Design review: a minibinder for a Bacillus DNA-binding protein

The target is a DNA-binding protein from Bacillus, and the sequence used may be one domain of it.
Target sequence: MTRTAPIKNQRFITTEELIEAIAIRASIAKQKSVKEEEVELIVKSLKHVMKDFLSKGYGVRLPGVADVFPRQLKTGNYSFVARPSTKLTAPTTAILKESIPKEVEVE
Starting binder sequence: HHLSEAEKKFLRSYAEALEIMEDLIEKNDGKMEATKADMQKVIAQKSGEEAAIGQTVLNVNYFINTWLLSQ

Co-folded model of the target and the binder:
Amino acid sequence: MTRTAPIKNQRFITTEELIEAIAIRASIAKQKSVKEEEVELIVKSLKHVMKDFLSKGYGVRLPGVADVFPRQLKTGNYSFVARPSTKLTAPTTAILKESIPKEVEVE
Amino acid sequence: HHLSEAEKKFLRSYAEALEIMEDLIEKNDGKMEATKADMQKVIAQKSGEEAAIGQTVLNVNYFINTWLLSQ
């Protein structure tokens, strides 16, 4: 079996790590402590607000991240489709480029 | 404003990746573990920029769907 691309084993941060990171950034911006408990409430509220608007047929724009749209499936169930920002693709492209064998570098 | 040939190619690859992702979500009735497995097979058939675009489309859709549908 040959080498695989470096992205095949996706790493994830936990929800707790995400909440902690948000609290740190918000505290810096506010110049005042923002507790993880407050952040968790806001993140939970964001999830509920997004689901509510998406269930009503609205798209939700997360600038620099993605546009999120509702999609009704043929079964009648709902799912979501996300259109990632093109700014997110540049770092991923660089990572994959570094893993590609040299023979494809001819110009 | 005019788009370069490289920009046109990027946007076509991006639109294709989105279409494939949407079709796989439909095929799997929104079940993201199966959708991820199918999309990773598609990504494996691609290289360079196309593979990177596909992986980004998968990662964002996987996160959004699993987050919004979680308890």
Every structure and every verdict on binding below is computed; none of it has been measured.

Trial 1 makes one replacement in the starting binder, A51S, on helix 3. It is predicted to be severely damaging, and the starting design stays the running best. A51 has no steady contact with the target, so no lost contact accounts for the result. With S51 in place, the modelling no longer settles on a dependable way of docking the binder. Serine is only slightly larger than alanine but adds a polar hydroxyl, and the contacts don't show why that should matter so much here.

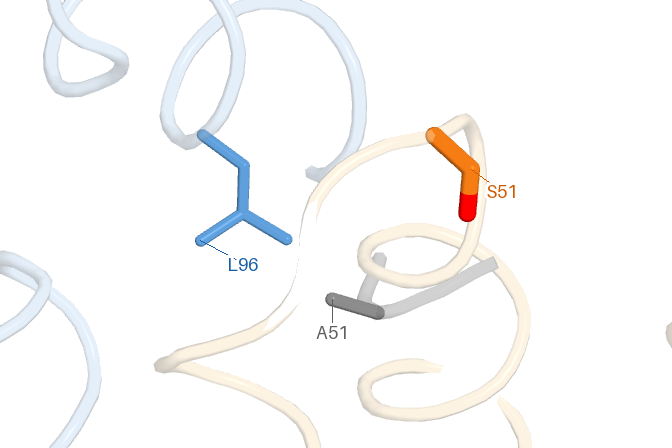
The A51S site with the variant laid onto the earlier design's pose, showing the old side chain in gray, the new one in orange and target residue L96 in blue. Only one of the repeated predictions is pictured each time, with dashes for its possible hydrogen bonds; the discussion ignores those that don't recur across predictions.

Trial 2 combines three replacements: E22Q and E26R on helix 1, and Y62F on helix 3. Together they are predicted to diminish binding, so the starting design remains the running best. E22 forms a salt bridge with the target's R71 and also touches V81; Q22 keeps a hydrogen bond to R71 but has no charge to offer. E26 sits against L73 and K74 and bonds to the backbone of K74, whereas R26 brings a positive charge close to R71. Y62 loses its contact with F12, and the unchanged D29 loses a hydrogen bond to N77. The likeliest reason is charge, since this patch of the target is basic, but the three changes can't be separated.

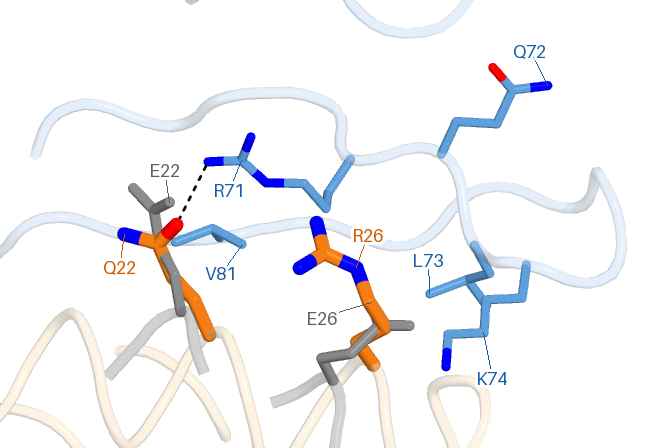
E22Q and E26R on the binder, with target residues R71, Q72, L73, K74 and V81.

Trial 3 brings together Y14S on helix 1 with T56L and W67D on helix 3. The set is predicted to destabilize the complex badly, and the running best is unchanged. In that design Y14 lies on P84 and its side chain bonds to that residue's backbone, T56 touches T89, and W67 covers L46, K47 and M50. None of the three new side chains can be assigned reliable contacts, because the predicted docking itself becomes uncertain. Swapping a large aromatic for a charged aspartate beside L46 and M50 is a plausible cause, though the trial doesn't isolate it.

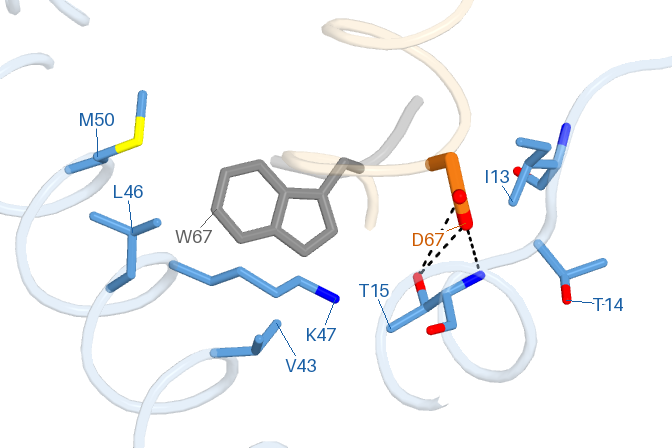
W67D on the binder, with target residues I13, T14, T15, V43, L46, K47 and M50.

Trial 4 tests a single replacement, N61Y, in the middle of helix 3. This one is predicted to be highly damaging, and the starting design is kept. The side chain of N61 hydrogen-bonds to the backbone of the target's A82 and rests against the same residue. Once tyrosine takes its place, no trustworthy arrangement of the two proteins emerges. Tyrosine is much larger than asparagine, so a lack of room beside A82 is a reasonable inference.

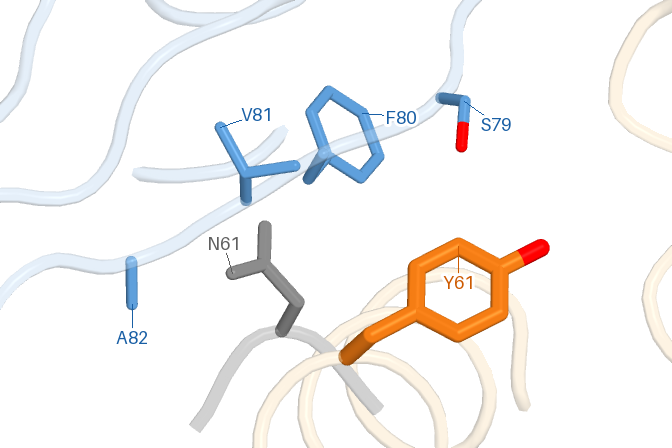
N61Y on the binder, with target residues S79, F80, V81 and A82.

Trial 5 joins F10M and E26Y on helix 1 to V57K on helix 3. The combination is predicted to be strongly destabilizing, and the running best stands. F10 lies against T86 and T89, E26 reaches L73 and K74, and V57 contacts P84. With all three changed, the model gives no reliable placement for any of them. V57K puts a charge where a small greasy side chain met a proline, which may contribute, but blame can't be divided among the three.

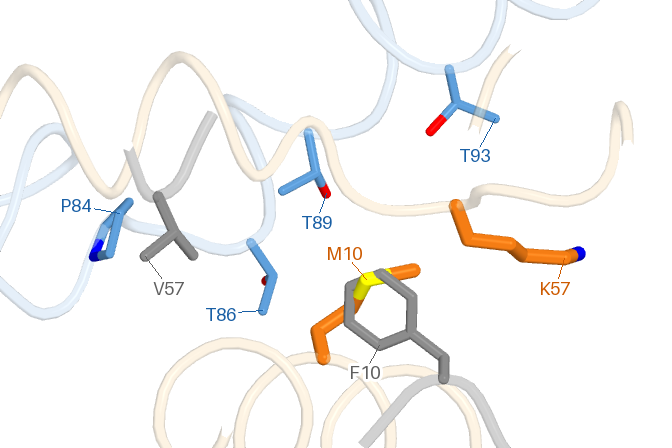
F10M and V57K laid onto the earlier design's pose, with target residues P84, T86, T89 and T93.

Trial 6 groups L18M on helix 1 with T56G and S70V on helix 3. The three are predicted to be tolerated, with binding about level, and the starting design is retained. M18 still touches R83, as L18 does. G56 gives up the contact with T89 and only grazes P84. S70 bonds to K47 through both its backbone and its side chain; V70 keeps the backbone bond alone, while the backbone of W67 gains one to K47. That exchange of hydrogen bonds may help explain the even result.

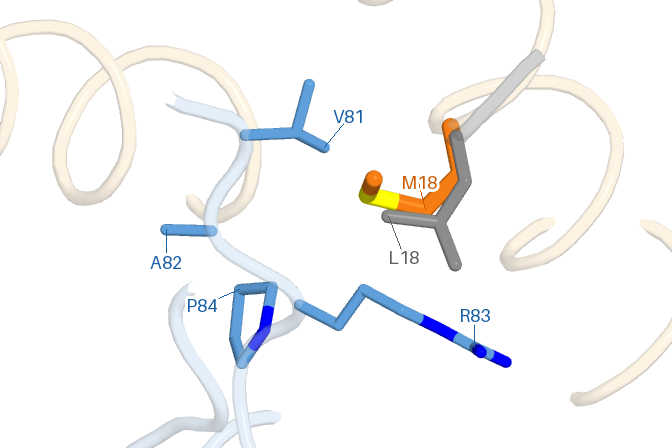
L18M on the binder, with target residues V81, A82, R83 and P84.

Trial 7 pairs Y14F on helix 1 with N61V and S70D on helix 3. Together they are predicted to diminish binding greatly, and the running best does not change. Y14F removes the hydroxyl that allows a hydrogen bond to the backbone of P84, and N61V removes the polar group that bonds to the backbone of A82. S70D places an acid near K47, which on charge alone might look favorable. The docking is nevertheless left unresolved. Loss of two side-chain hydrogen bonds is one plausible reason, although the separate effects are unknown.

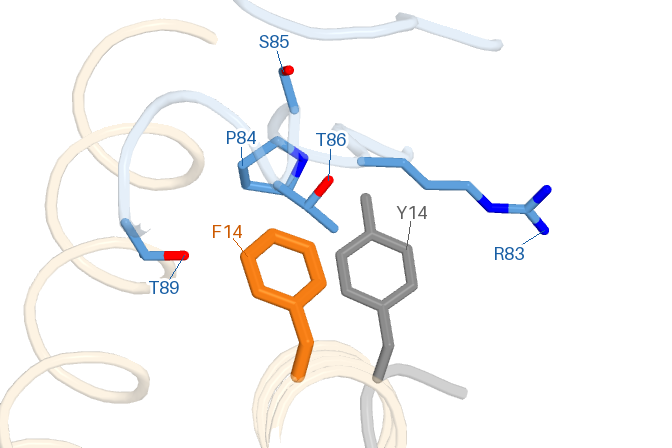
Y14F on the binder, with target residues R83, P84, S85, T86 and T89.

Trial 8 introduces Q55R, N65R and L68F, all on helix 3. As a set they are predicted to be very damaging, so the starting design carries on. Q55 touches I7. N65 bonds through its side chain to S79 and to the backbone of F80, and L68 sits among M50, K51 and F80 while its own backbone bonds to K51. None of these contacts can be confirmed after the changes, as the pose is no longer well determined. Two added positive charges and a bulkier ring are a lot to fit into this surface, but which one matters most is open.

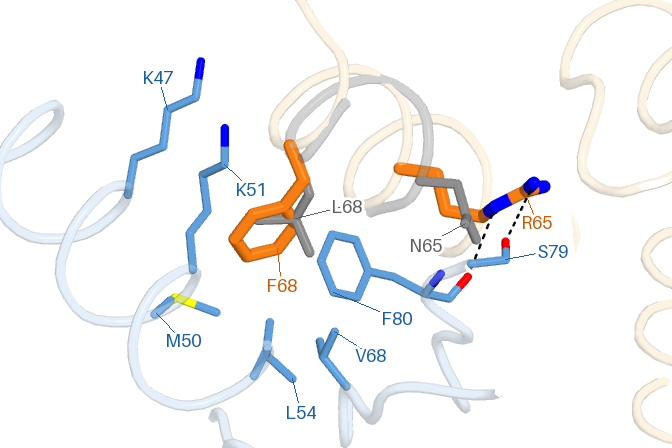
L68F and N65R on the binder, with target residues K47, M50, K51, L54, V68, S79 and F80.

Trial 9 returns to position 56 on helix 3 with one replacement, T56V. It is predicted to be advantageous, and the design carrying V56 becomes the running best. T56 touches T89; V56 keeps that contact and adds one with P84. Valine has nearly the same shape as threonine but swaps a hydroxyl for a methyl group, so the likely benefit is a greasier surface against the proline.

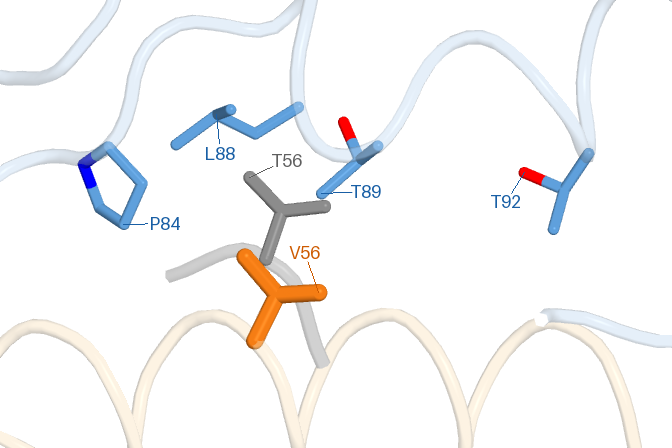
T56V on the binder, with target residues P84, L88, T89 and T92.

Trial 10 adds a single replacement to the V56 design: L18Q, on helix 1. Binding is predicted to hold steady, and the running best is not replaced. Q18 still lies against R83, and its side chain gains a hydrogen bond to the backbone of A82. Around it, F10 reaches A90, Y14 touches P84 and E49 meets K97, but E26 loses L73 and its bond to the backbone of K74, and V56 loses P84. These gains and losses may roughly cancel.

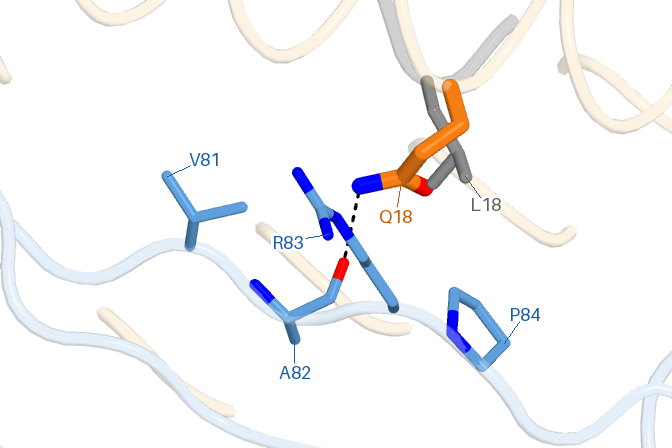
L18Q on the binder, with target residues V81, A82, R83 and P84.

Trial 11 applies V56F, V57I and N59Q to helix 3 of the V56 design. The trio is predicted to be damaging, and the running best remains as it was. F56 actually touches more of the target, reaching P84, L88, T89 and T92, while I57 stays on P84 and Q59 makes only slight contact with I7 and Q10. On helix 1, however, E26 loses its contacts with L73 and K74. One possible reading is that the larger ring at 56 shifts the helices a little, at the expense of E26.

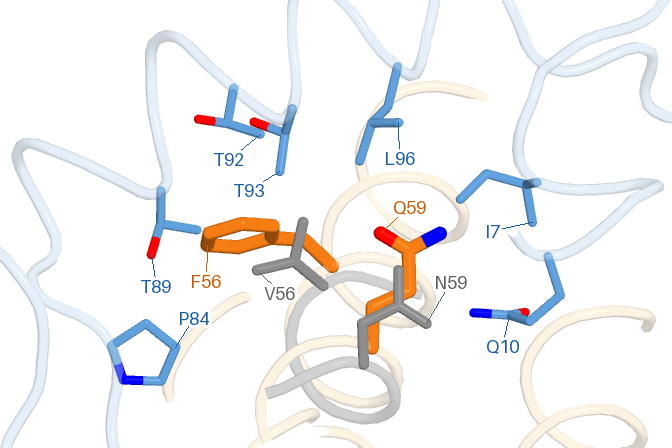
V56F and N59Q on the binder, with target residues I7, Q10, P84, T89, T92, T93 and L96.

Trial 12 puts F10Y on helix 1 together with L68S and L69N near the end of helix 3. The set is predicted to destabilize the complex severely, and the V56 design is kept. F10 lies against T86 and T89, L68 against M50, K51 and F80, and L69 against F80. After the changes, no binding arrangement is predicted with any assurance. Two greasy leucines become polar at once, which probably weakens the contact with F80, though F10Y may share the blame.

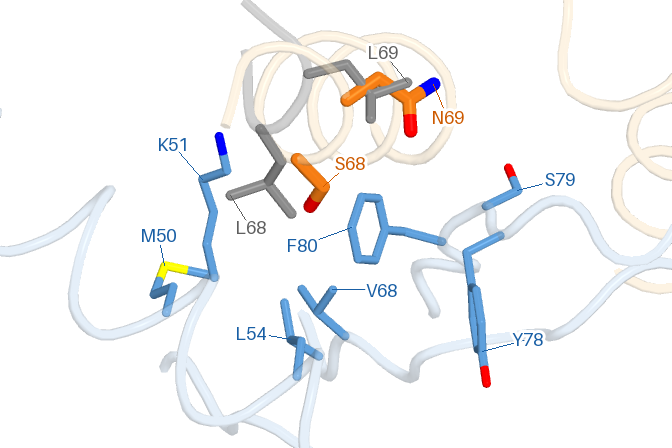
L68S and L69N laid onto the earlier design's pose, with target residues M50, K51, L54, V68, Y78, S79 and F80.

Trial 13 joins L18Q on helix 1, Q40E on helix 2 and V57I on helix 3. The combination is predicted to boost binding, and all three are carried forward in a new running best. Q18 bonds to the backbone of A82 and stays against R83, I57 stays on P84, and position 40 has no steady contact before or after. Y14 gains P84 but loses T86, E26 loses its bond to the backbone of K74, and Q55 loses I7. L18Q alone was neutral in trial 10, so the gain seems to need something more, but the contacts don't reveal what.

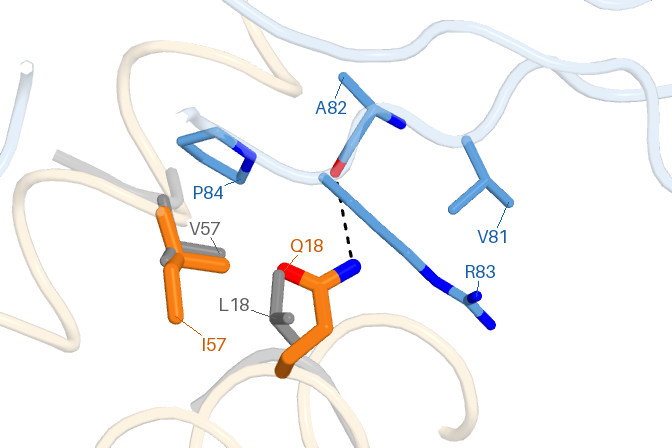
L18Q and V57I on the binder, with target residues V81, A82, R83 and P84.

Trial 14 changes that design with E22K on helix 1, E40A on helix 2 and L68Q on helix 3. Together these are predicted to be profoundly damaging, and the running best is unaffected. E22 had salt bridges with both R71 and R83, and L68 sat among M50, K51 and F80; neither replacement keeps a steady contact. Position 40 touches nothing in either design. The binder is also placed differently on the target. A lysine facing two arginines should be repelled, which fits the result, but L68Q is an equally open suspect.

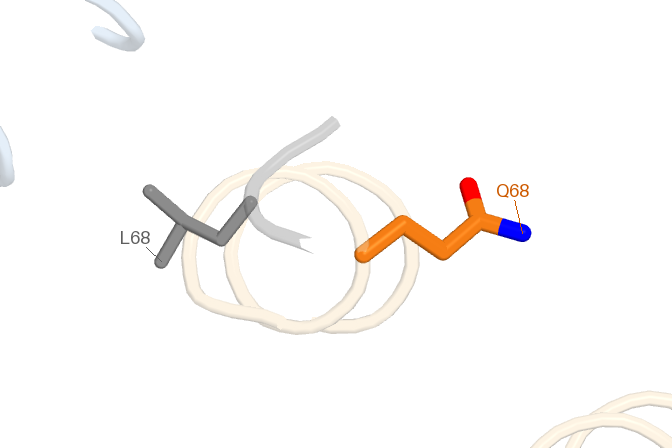
L68Q with the old binder laid onto the new pose, where no target residue is close enough to be drawn.

Trial 15 tries I25W alone, on helix 1. It is predicted to diminish binding, and the running best holds. I25 only brushes L73, S79, F80 and V81. W25 forms a hydrogen bond to S79, yet L69, on the other helix, loses its contact with F80. The bulk of tryptophan may push the neighboring packing aside, costing more than the new bond returns.

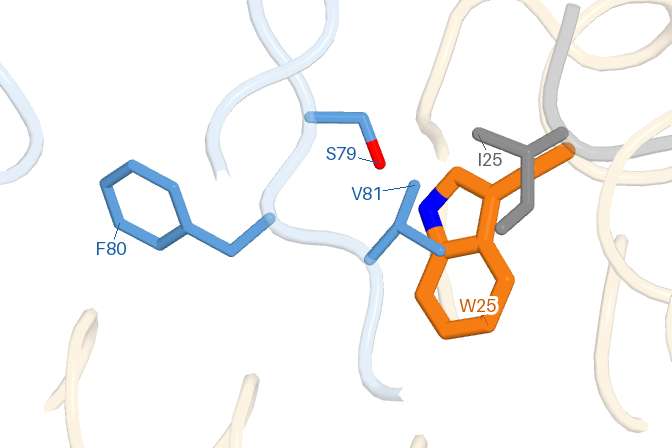
I25W on the binder, with target residues S79, F80 and V81.

Trial 16 combines G54A, W67F and L69N, all on helix 3. The three are predicted to stabilize the complex, and the design that carries them becomes the running best. F67 still covers L46 and K47, and it trades M50 for V43. N69 keeps only a faint contact with F80, and position 54 has no steady contact in either form. Y62 gains F12, while the side chain of S70 loses its bond to K47. Phenylalanine preserves an aromatic, nonpolar group at 67, which may be why that change is accommodated, but the source of the gain is not isolated.

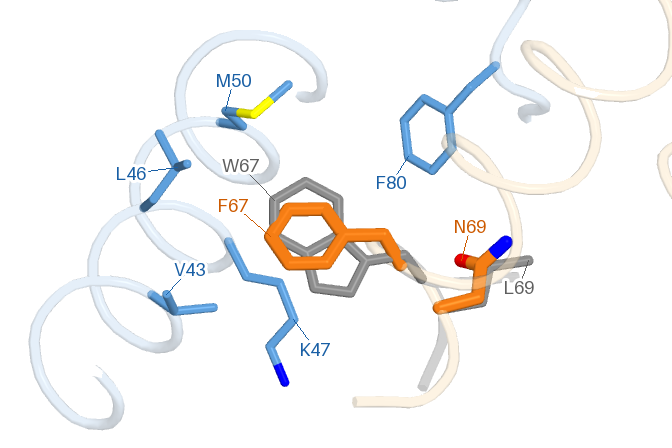
W67F and L69N on the binder, with target residues V43, L46, K47, M50 and F80.

Trial 17 makes one replacement, E16K, on helix 1. It is predicted to be tolerated, with no clear change, so the running best is kept. Neither E16 nor K16 has a steady contact with the target, which is consistent with a neutral result. Elsewhere E26 regains K74, including the bond to its backbone, and D29 touches N77, but these additions bring no predicted advantage.

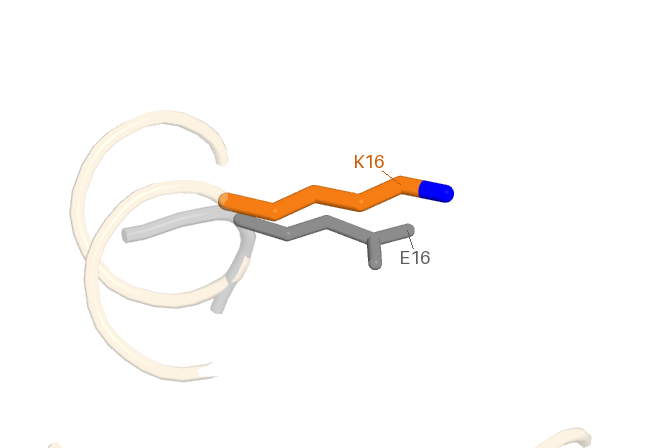
E16K on the binder, where no target residue is close enough to be drawn.

The overall best is therefore the design from trial 16, which carries L18Q, Q40E, G54A, T56V, V57I, W67F and L69N. It is predicted to bind far better than the starting design.
Final binder sequence: HHLSEAEKKFLRSYAEAQEIMEDLIEKNDGKMEATKADMEKVIAQKSGEEAAIAQVILNVNYFINTFLNSQ

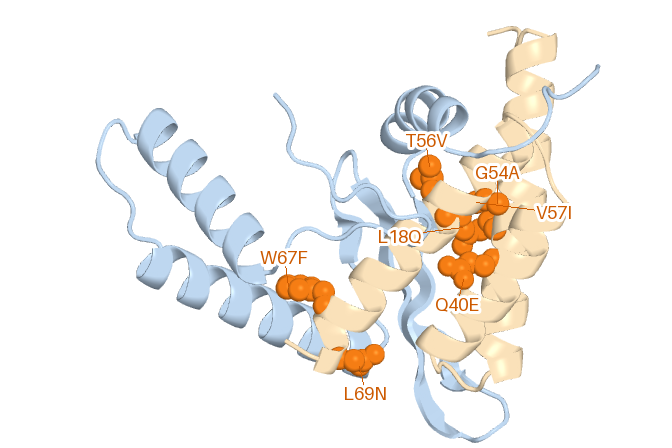
The whole final complex, with the target in pale blue, the binder in pale orange and the side chains that differ from the start as orange spheres.

What this target wants, as far as the predictions go, is a binder that matches each patch of its surface in kind. Near R71 and R83 they favor an acid at position 22; both glutamine and lysine there came in sets that lost. Glutamate at 26, beside L73 and K74, also looks worth keeping, since arginine and tyrosine fared poorly in company. Position 18 is more forgiving: glutamine reaches the backbone of A82 and was neutral by itself, and methionine passed in a tolerated set.

Around P84 and T89 the predictions favor compact, nonpolar side chains. Valine at 56 is the clearest gain, having been tested alone, while leucine and phenylalanine there appeared only in losing sets. At 57, isoleucine appears in one losing and one winning set, so it is usable but unproven, and lysine is best avoided. F10 and Y14 are safest left alone, because every set that changed them lost, though none tested them singly.

N61 deserves the most care: its side chain bonds to the backbone of A82, and tyrosine alone was ruinous. N65, bonding to the backbone of F80, is probably similar. At the end of helix 3, position 67 wants an aromatic over L46 and K47, not an acid, and L68 should stay a leucine among M50, K51 and F80, since phenylalanine, serine and glutamine all came in badly losing sets. Position 69 can accept asparagine in the right company. Finally, the predictions favor leaving A51 untouched and avoiding tryptophan at 25: a position with little or no contact can still be costly to change.